Client: The target is the tail fiber assembly protein from Gallibacterium, possibly just one domain of it: MIIYVLKNSIGSYKPLVYVSERPIDDEFGDYIEFEVSDISDLDGHTLIEHPQGIFNIVPHPPKNYVWNGSEFIKDEEAVAFNLEQTKKAAIKLINDEAAKAYNSKDRFAQEYIVREAEALAFKAANYEGEVPRQVAAFATPAGLEPKAAADLTIAQAAKLREAFNQIGELRMSAYELQPLETEFDVNERAAQIVLAIRKIAEEM

The starting minibinder is: MPADDYRVTSPERLERLERVFEEARELDWSPAERIRFEAAYERFKSGEYNMRILLPFLFPDSGAEAILAEQPDDR

Consultant: Every structure and binding outcome here comes from computed predictions of the interface, not from measurement.

Client: What does P2A do? The binder's Pro2 lies in a loop against the target's Pro62 and Tyr65.

Consultant: Predicted affinity is essentially unchanged, so the starting design remains the template. Ala2 keeps Pro62 but loses Tyr65. The binder also repositions, giving up some contacts while its Tyr6 gains hydrogen bonds to the target's Glu183 and Asn187. The proline ring seems dispensable.

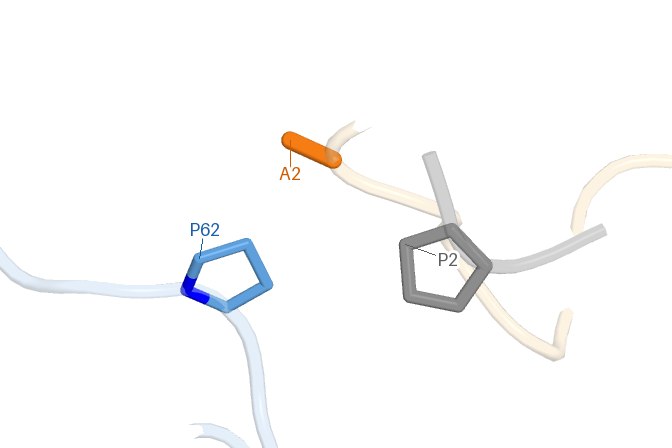
P2A near the target's Pro62, with the old binder overlaid on the new pose, the old side chain gray, the new one orange and target residues blue. Here and below, any dashes link polar atoms that lie close in one sampled model; the text goes by what most predictions agree on, which may be fewer bonds.

Client: And R16L? Arg16, in the binder's first helix, touches the target's Phe184 and forms salt bridges with Asp185 and Glu188.

Consultant: The modelled interface deteriorates sharply, and the binder can no longer be placed reliably. Leucine offers a nonpolar surface but no charge, so the likely cost is the pairing with those acidic side chains.

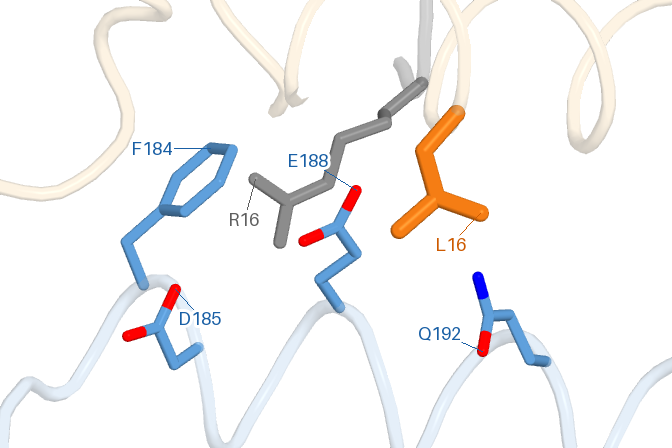
R16L beside the target's Phe184, Asp185, Glu188 and Gln192.

Client: What about R13P? The binder's Arg13 sits a turn earlier in that helix, resting against the target's Phe184.

Consultant: This design underperforms in silico and has no dependable bound arrangement. Proline lacks the backbone NH used in helical hydrogen bonding, so it may distort the helix as well as shortening the reach toward Phe184.

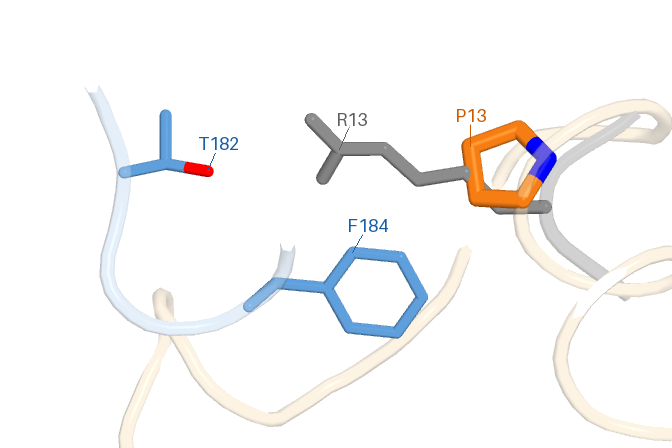
R13P with the target's Thr182 and Phe184.

Client: How does L58E fare? Leu58, in the binder's third helix, contacts the target's Ala191 and Leu195.

Consultant: It is far less likely to bind, by the model, and its placement is uncertain. Those target side chains are nonpolar, and burying a carboxylate against them would probably cost its hydration with little in return.

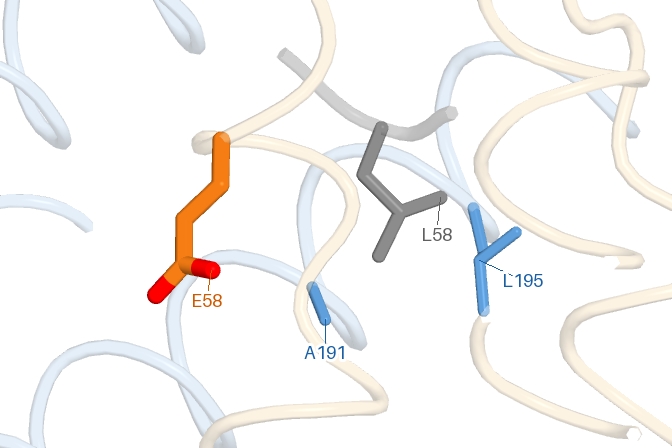
L58E overlaid on the earlier design's pose, near the target's Ala191 and Leu195.

Client: Suppose R16H replaces the arginine that meets the target's Phe184, Asp185 and Glu188?

Consultant: Predicted affinity falls steeply, with no trustworthy complex to inspect. Histidine is polar, but shorter than arginine and mostly uncharged at neutral pH. Together with leucine, it suggests that this position needs a long, positively charged side chain.

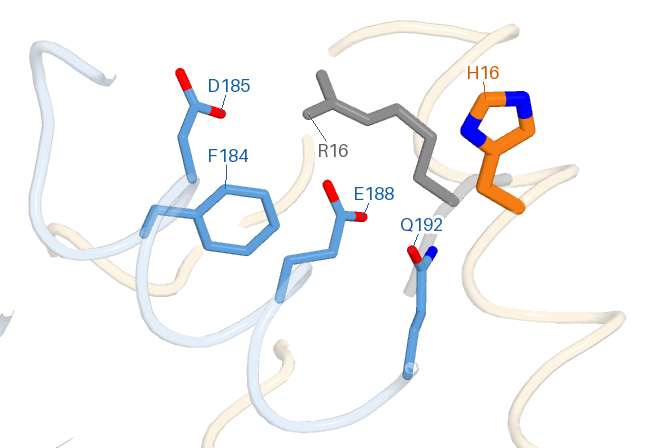
R16H facing the target's Phe184, Asp185, Glu188 and Gln192.

Client: What happens with L58R, at the leucine lying against the target's Ala191 and Leu195?

Consultant: The substitution is predicted to impair binding severely, and the docking becomes unreliable. Since both charges fare badly, I infer that the trouble is putting a charged group of either sign on this nonpolar patch.

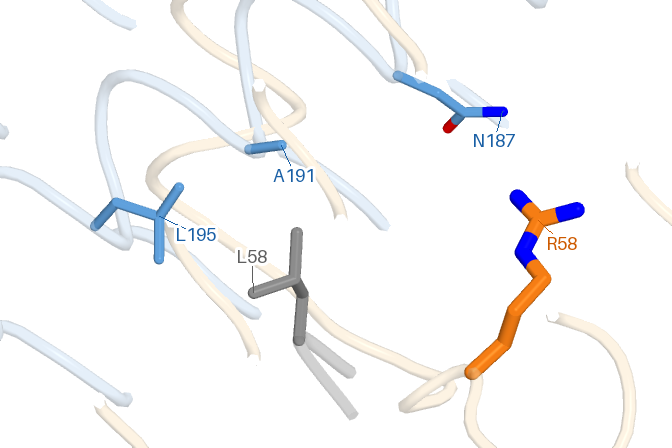
L58R superposed on the earlier design's pose, with the target's Asn187, Ala191 and Leu195.

Client: And R13V, changing the binder's arginine next to the target's Phe184?

Consultant: It underperforms badly in silico, leaving the binder's position unresolved. An aromatic neighbor might seem to invite a hydrophobic residue, but valine is short and branches at its beta carbon, which helices tend to disfavor. Either feature could matter.

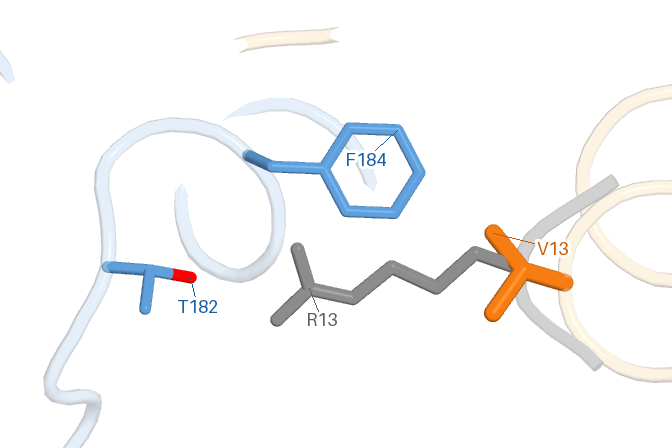
R13V alongside the target's Thr182 and Phe184.

Client: What of L58Y, where the binder's leucine meets the target's Ala191 and Leu195?

Consultant: The modelled interface deteriorates greatly, and no credible binding geometry emerges. Tyrosine is uncharged, so charge cannot be the whole story at this position. Its rigid ring and hydroxyl may fit poorly where a compact aliphatic side chain sits comfortably.

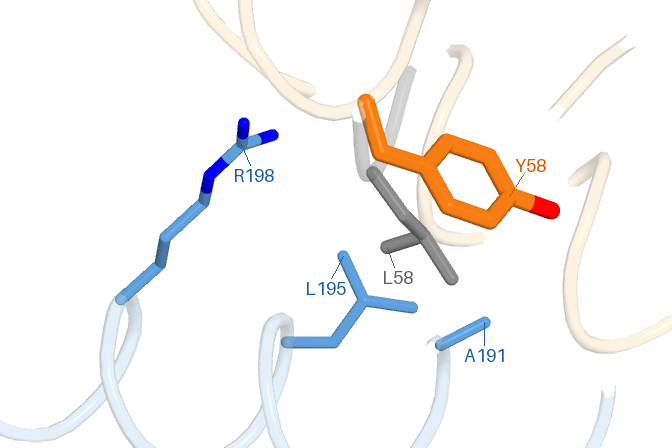
L58Y near the target's Ala191, Leu195 and Arg198.

Client: How about R13Q, again at the arginine touching the target's Phe184?

Consultant: Predicted affinity rises, and this design becomes the template. Gln13 still lies against Phe184, but the binder settles differently. Its Tyr6 leaves the target's Lys63 and hydrogen-bonds to Glu183 and Asn187, while its Arg16 loses touch with Phe184. Like arginine, glutamine is flexible and suits a helix, which may distinguish both from proline and valine. The same Tyr6 bonds appear with P2A without a net gain, so they may not explain the improvement alone.

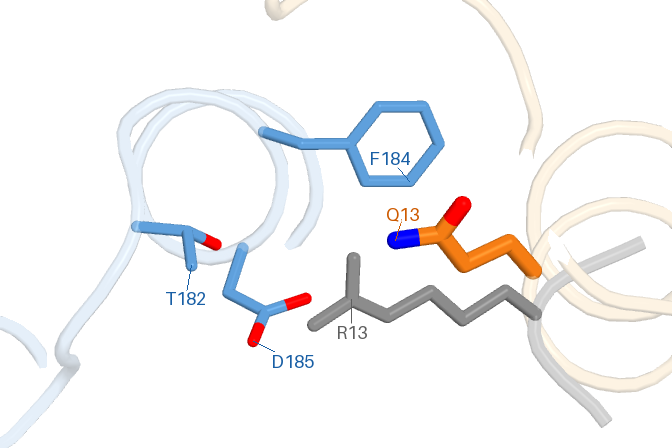
R13Q with the target's Thr182, Phe184 and Asp185.

Client: What does L58E do on this template? The binder's Leu58 touches the target's Ala191 and Leu195, and its backbone hydrogen-bonds to Arg198.

Consultant: Once more the design is much less likely to bind, by the model, and cannot be positioned with confidence. The nearby arginine apparently does not compensate for placing an acid on the nonpolar patch.

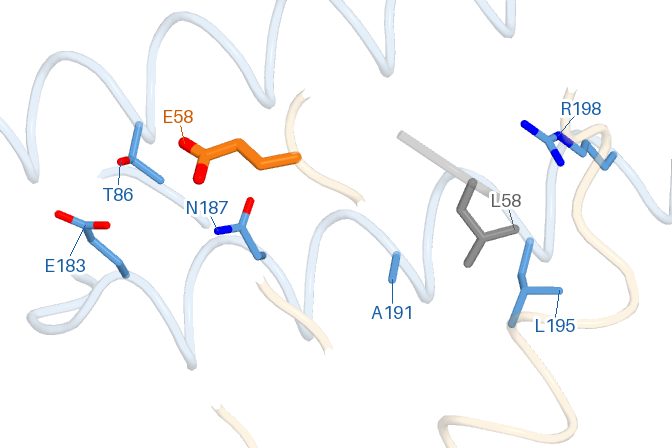
L58E overlaid on the earlier design's pose, with target residues including Asn187, Ala191, Leu195 and Arg198.

Client: And D5P? Asp5, in the binder's opening loop, sits close to the like charge of the target's Glu183.

Consultant: This is predicted to impair binding. Pro5 contacts Glu183 without the charge repulsion, but the binder's neighboring Tyr6 loses its contact with Glu183 and its hydrogen bonds to that residue and Asn187. Proline probably restricts the loop in a way that displaces the tyrosine, outweighing any electrostatic relief.

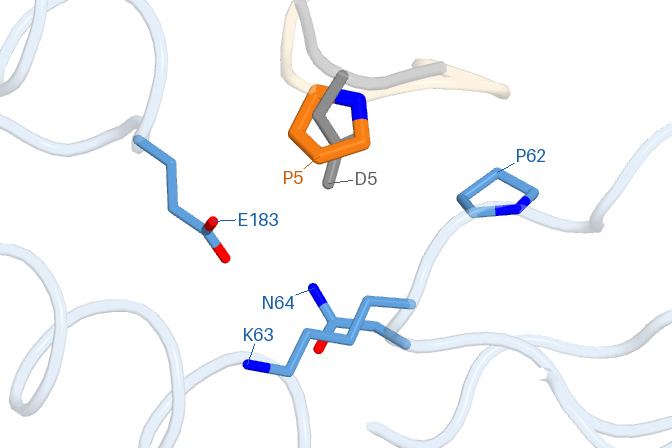
D5P among the target's Pro62, Lys63, Asn64 and Glu183.

Client: What comes of A3D? Ala3, in the same binder loop, only grazes the target's Pro62.

Consultant: The design outperforms the template in silico and replaces it, carrying R13Q+A3D. Asp3 forms a salt bridge with Lys74 on a target strand, although the binder's Leu55 loses contact with the target's Asn187. The gain plausibly comes from giving a little-used position a complementary charge.

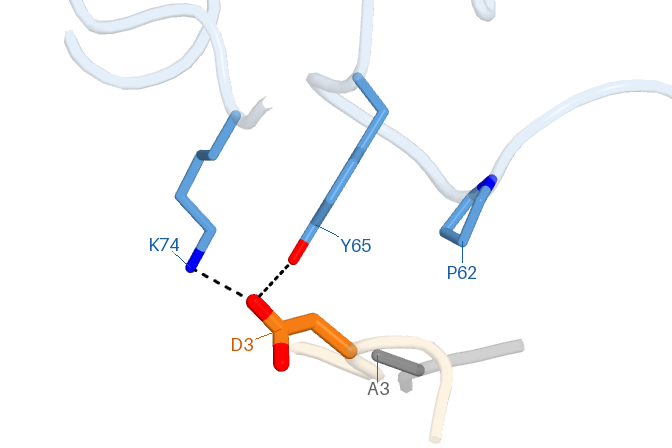
A3D near the target's Pro62, Tyr65 and Lys74.

Client: How does V20L turn out? Val20, in the binder's first helix, only brushes the target's Glu188, Ala191, Gln192 and Leu195.

Consultant: The modelled interface improves, making R13Q+A3D+V20L the template. Leu20 nestles against Ala191 and Gln192. The binder's Leu55 regains the target's Asn187, while its Arg16 gives up the salt bridge to Asp185. Leucine's extra reach probably fills space that valine leaves open, and it is also better suited to a helix.

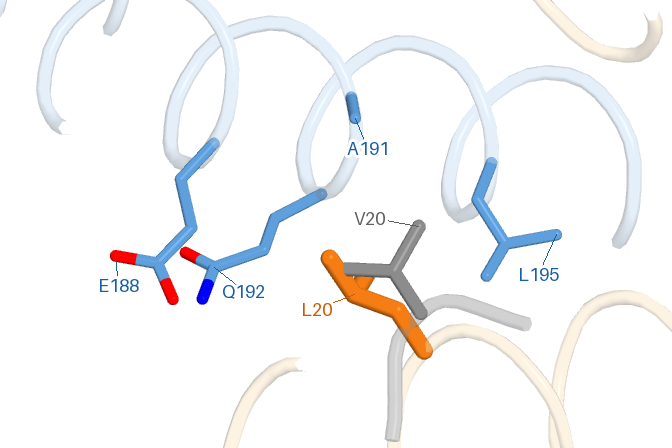
V20L facing the target's Glu188, Ala191, Gln192 and Leu195.

Client: What about Q13I? The binder's Gln13 rests on the target's Phe184.

Consultant: Predicted affinity falls a long way. Ile13 still touches Phe184, but the binder moves and its Val8 loses that ring. Restoring the Arg16 salt bridge to the target's Asp185 and adding contact between the binder's Asp28 and the target's Glu202 do not make up for the change. Isoleucine is beta-branched like valine, which supports the inference that position 13 prefers a flexible side chain, unbranched near the backbone.

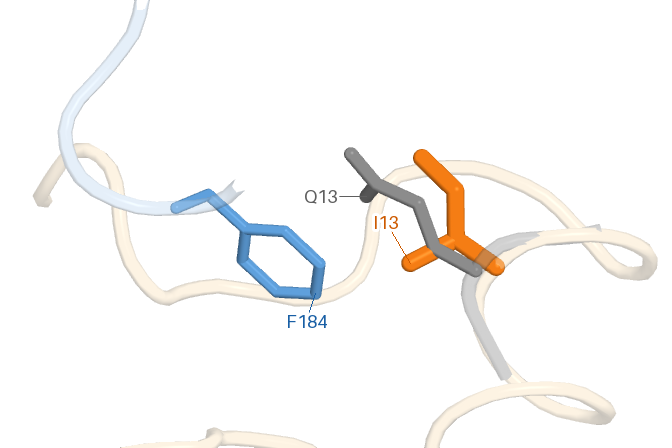
Q13I beside the target's Phe184, with the old binder overlaid on the new pose.

Client: And P2I? In this template, the binder's Pro2 makes only glancing contact with the target's Pro62.

Consultant: The design is about as likely to bind as before, by the model, so the template stays. Ile2 finds no lasting partner on the target. As with alanine, this suggests that position 2 contributes little.

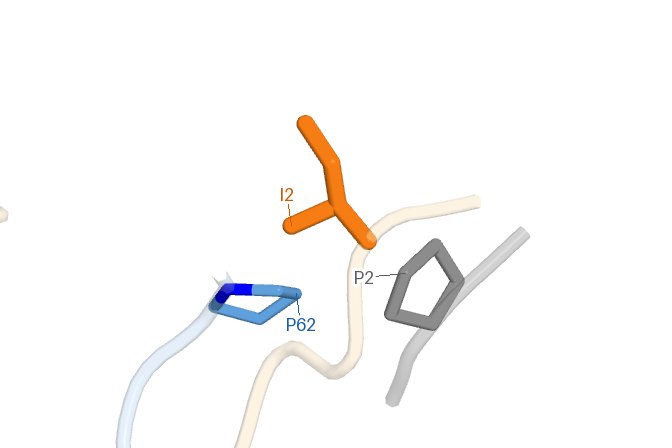
P2I near the target's Pro62.

Client: What does M51F do? Met51, in the binder's third helix, lies against the target's Phe184, Asn187 and Glu188.

Consultant: It is predicted to impair binding heavily. Phe51 keeps those neighbors and also reaches the target's Ala191, so the contacts alone do not explain the loss. Perhaps flexible methionine adapts to this surface in a way that a rigid ring cannot.

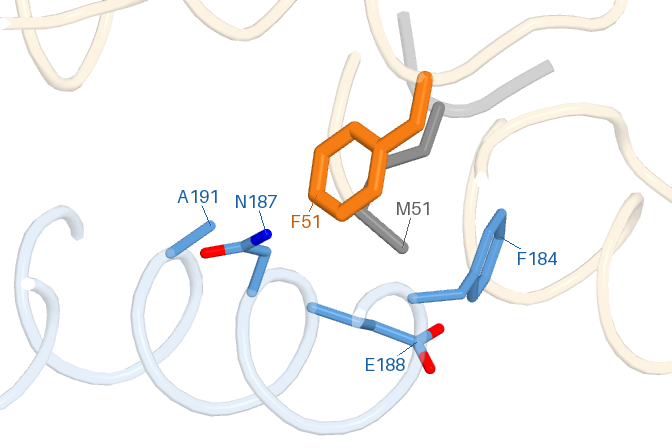
M51F against the target's Phe184, Asn187, Glu188 and Ala191.

Client: How does D61G fare? Asp61, in a binder loop, has no consistent contact with the target.

Consultant: Predicted affinity holds about level, and the template is retained. Gly61 makes no persistent contact either, which fits a position outside the interface.

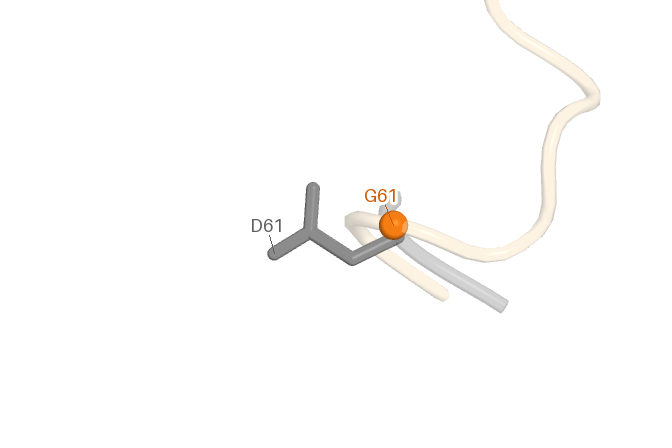
D61G, with no target residue near enough to be drawn.

Client: Which design comes out best overall?

Consultant: The one carrying A3D+R13Q+V20L, which far outperforms the starting design in silico and has a confidently predicted interface. Its sequence is: MPDDDYRVTSPEQLERLERLFEEARELDWSPAERIRFEAAYERFKSGEYNMRILLPFLFPDSGAEAILAEQPDDR

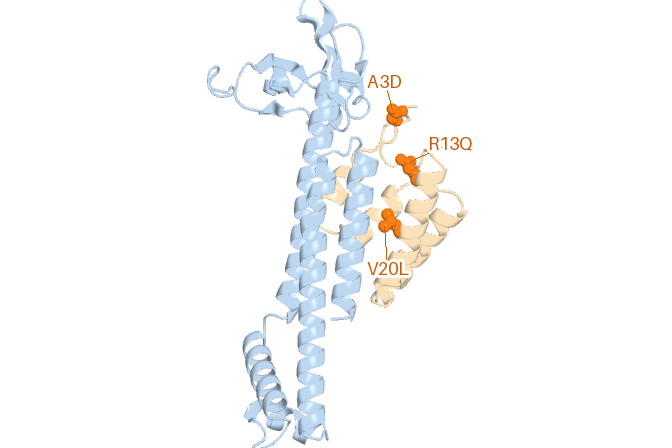
The whole final complex, with the target pale blue, the binder pale orange and the side chains that differ from the start as orange spheres.

Client: So what does this target want from a binder?

Consultant: The predictions favor a binder that follows the target helix from Glu183 to Glu202, with fitted nonpolar side chains in the middle and complementary charges around them. On the binder, that means leucine at 20 against Ala191 and Gln192, leucine at 58 against Ala191, and flexible methionine at 51. Near the target's Phe184, they favor glutamine at 13 and arginine at 16, paired with Glu188. In the opening loop, they favor aspartate at 3 for Lys74, and keeping Asp5, which pairs with Lys63 in the final model, beside a Tyr6 free to hydrogen-bond to Glu183 and Asn187.

The binder's Leu27 and Phe59 add nonpolar contact, and its Glu26 pairs with the target's Lys199, though no substitution tests their importance. Positions 2 and 61 appear tolerant. The predictions argue against charged residues at 58, aromatic rings at 51 or 58, proline or beta-branched residues at 13, proline at 5, and giving up the long positive side chain at 16.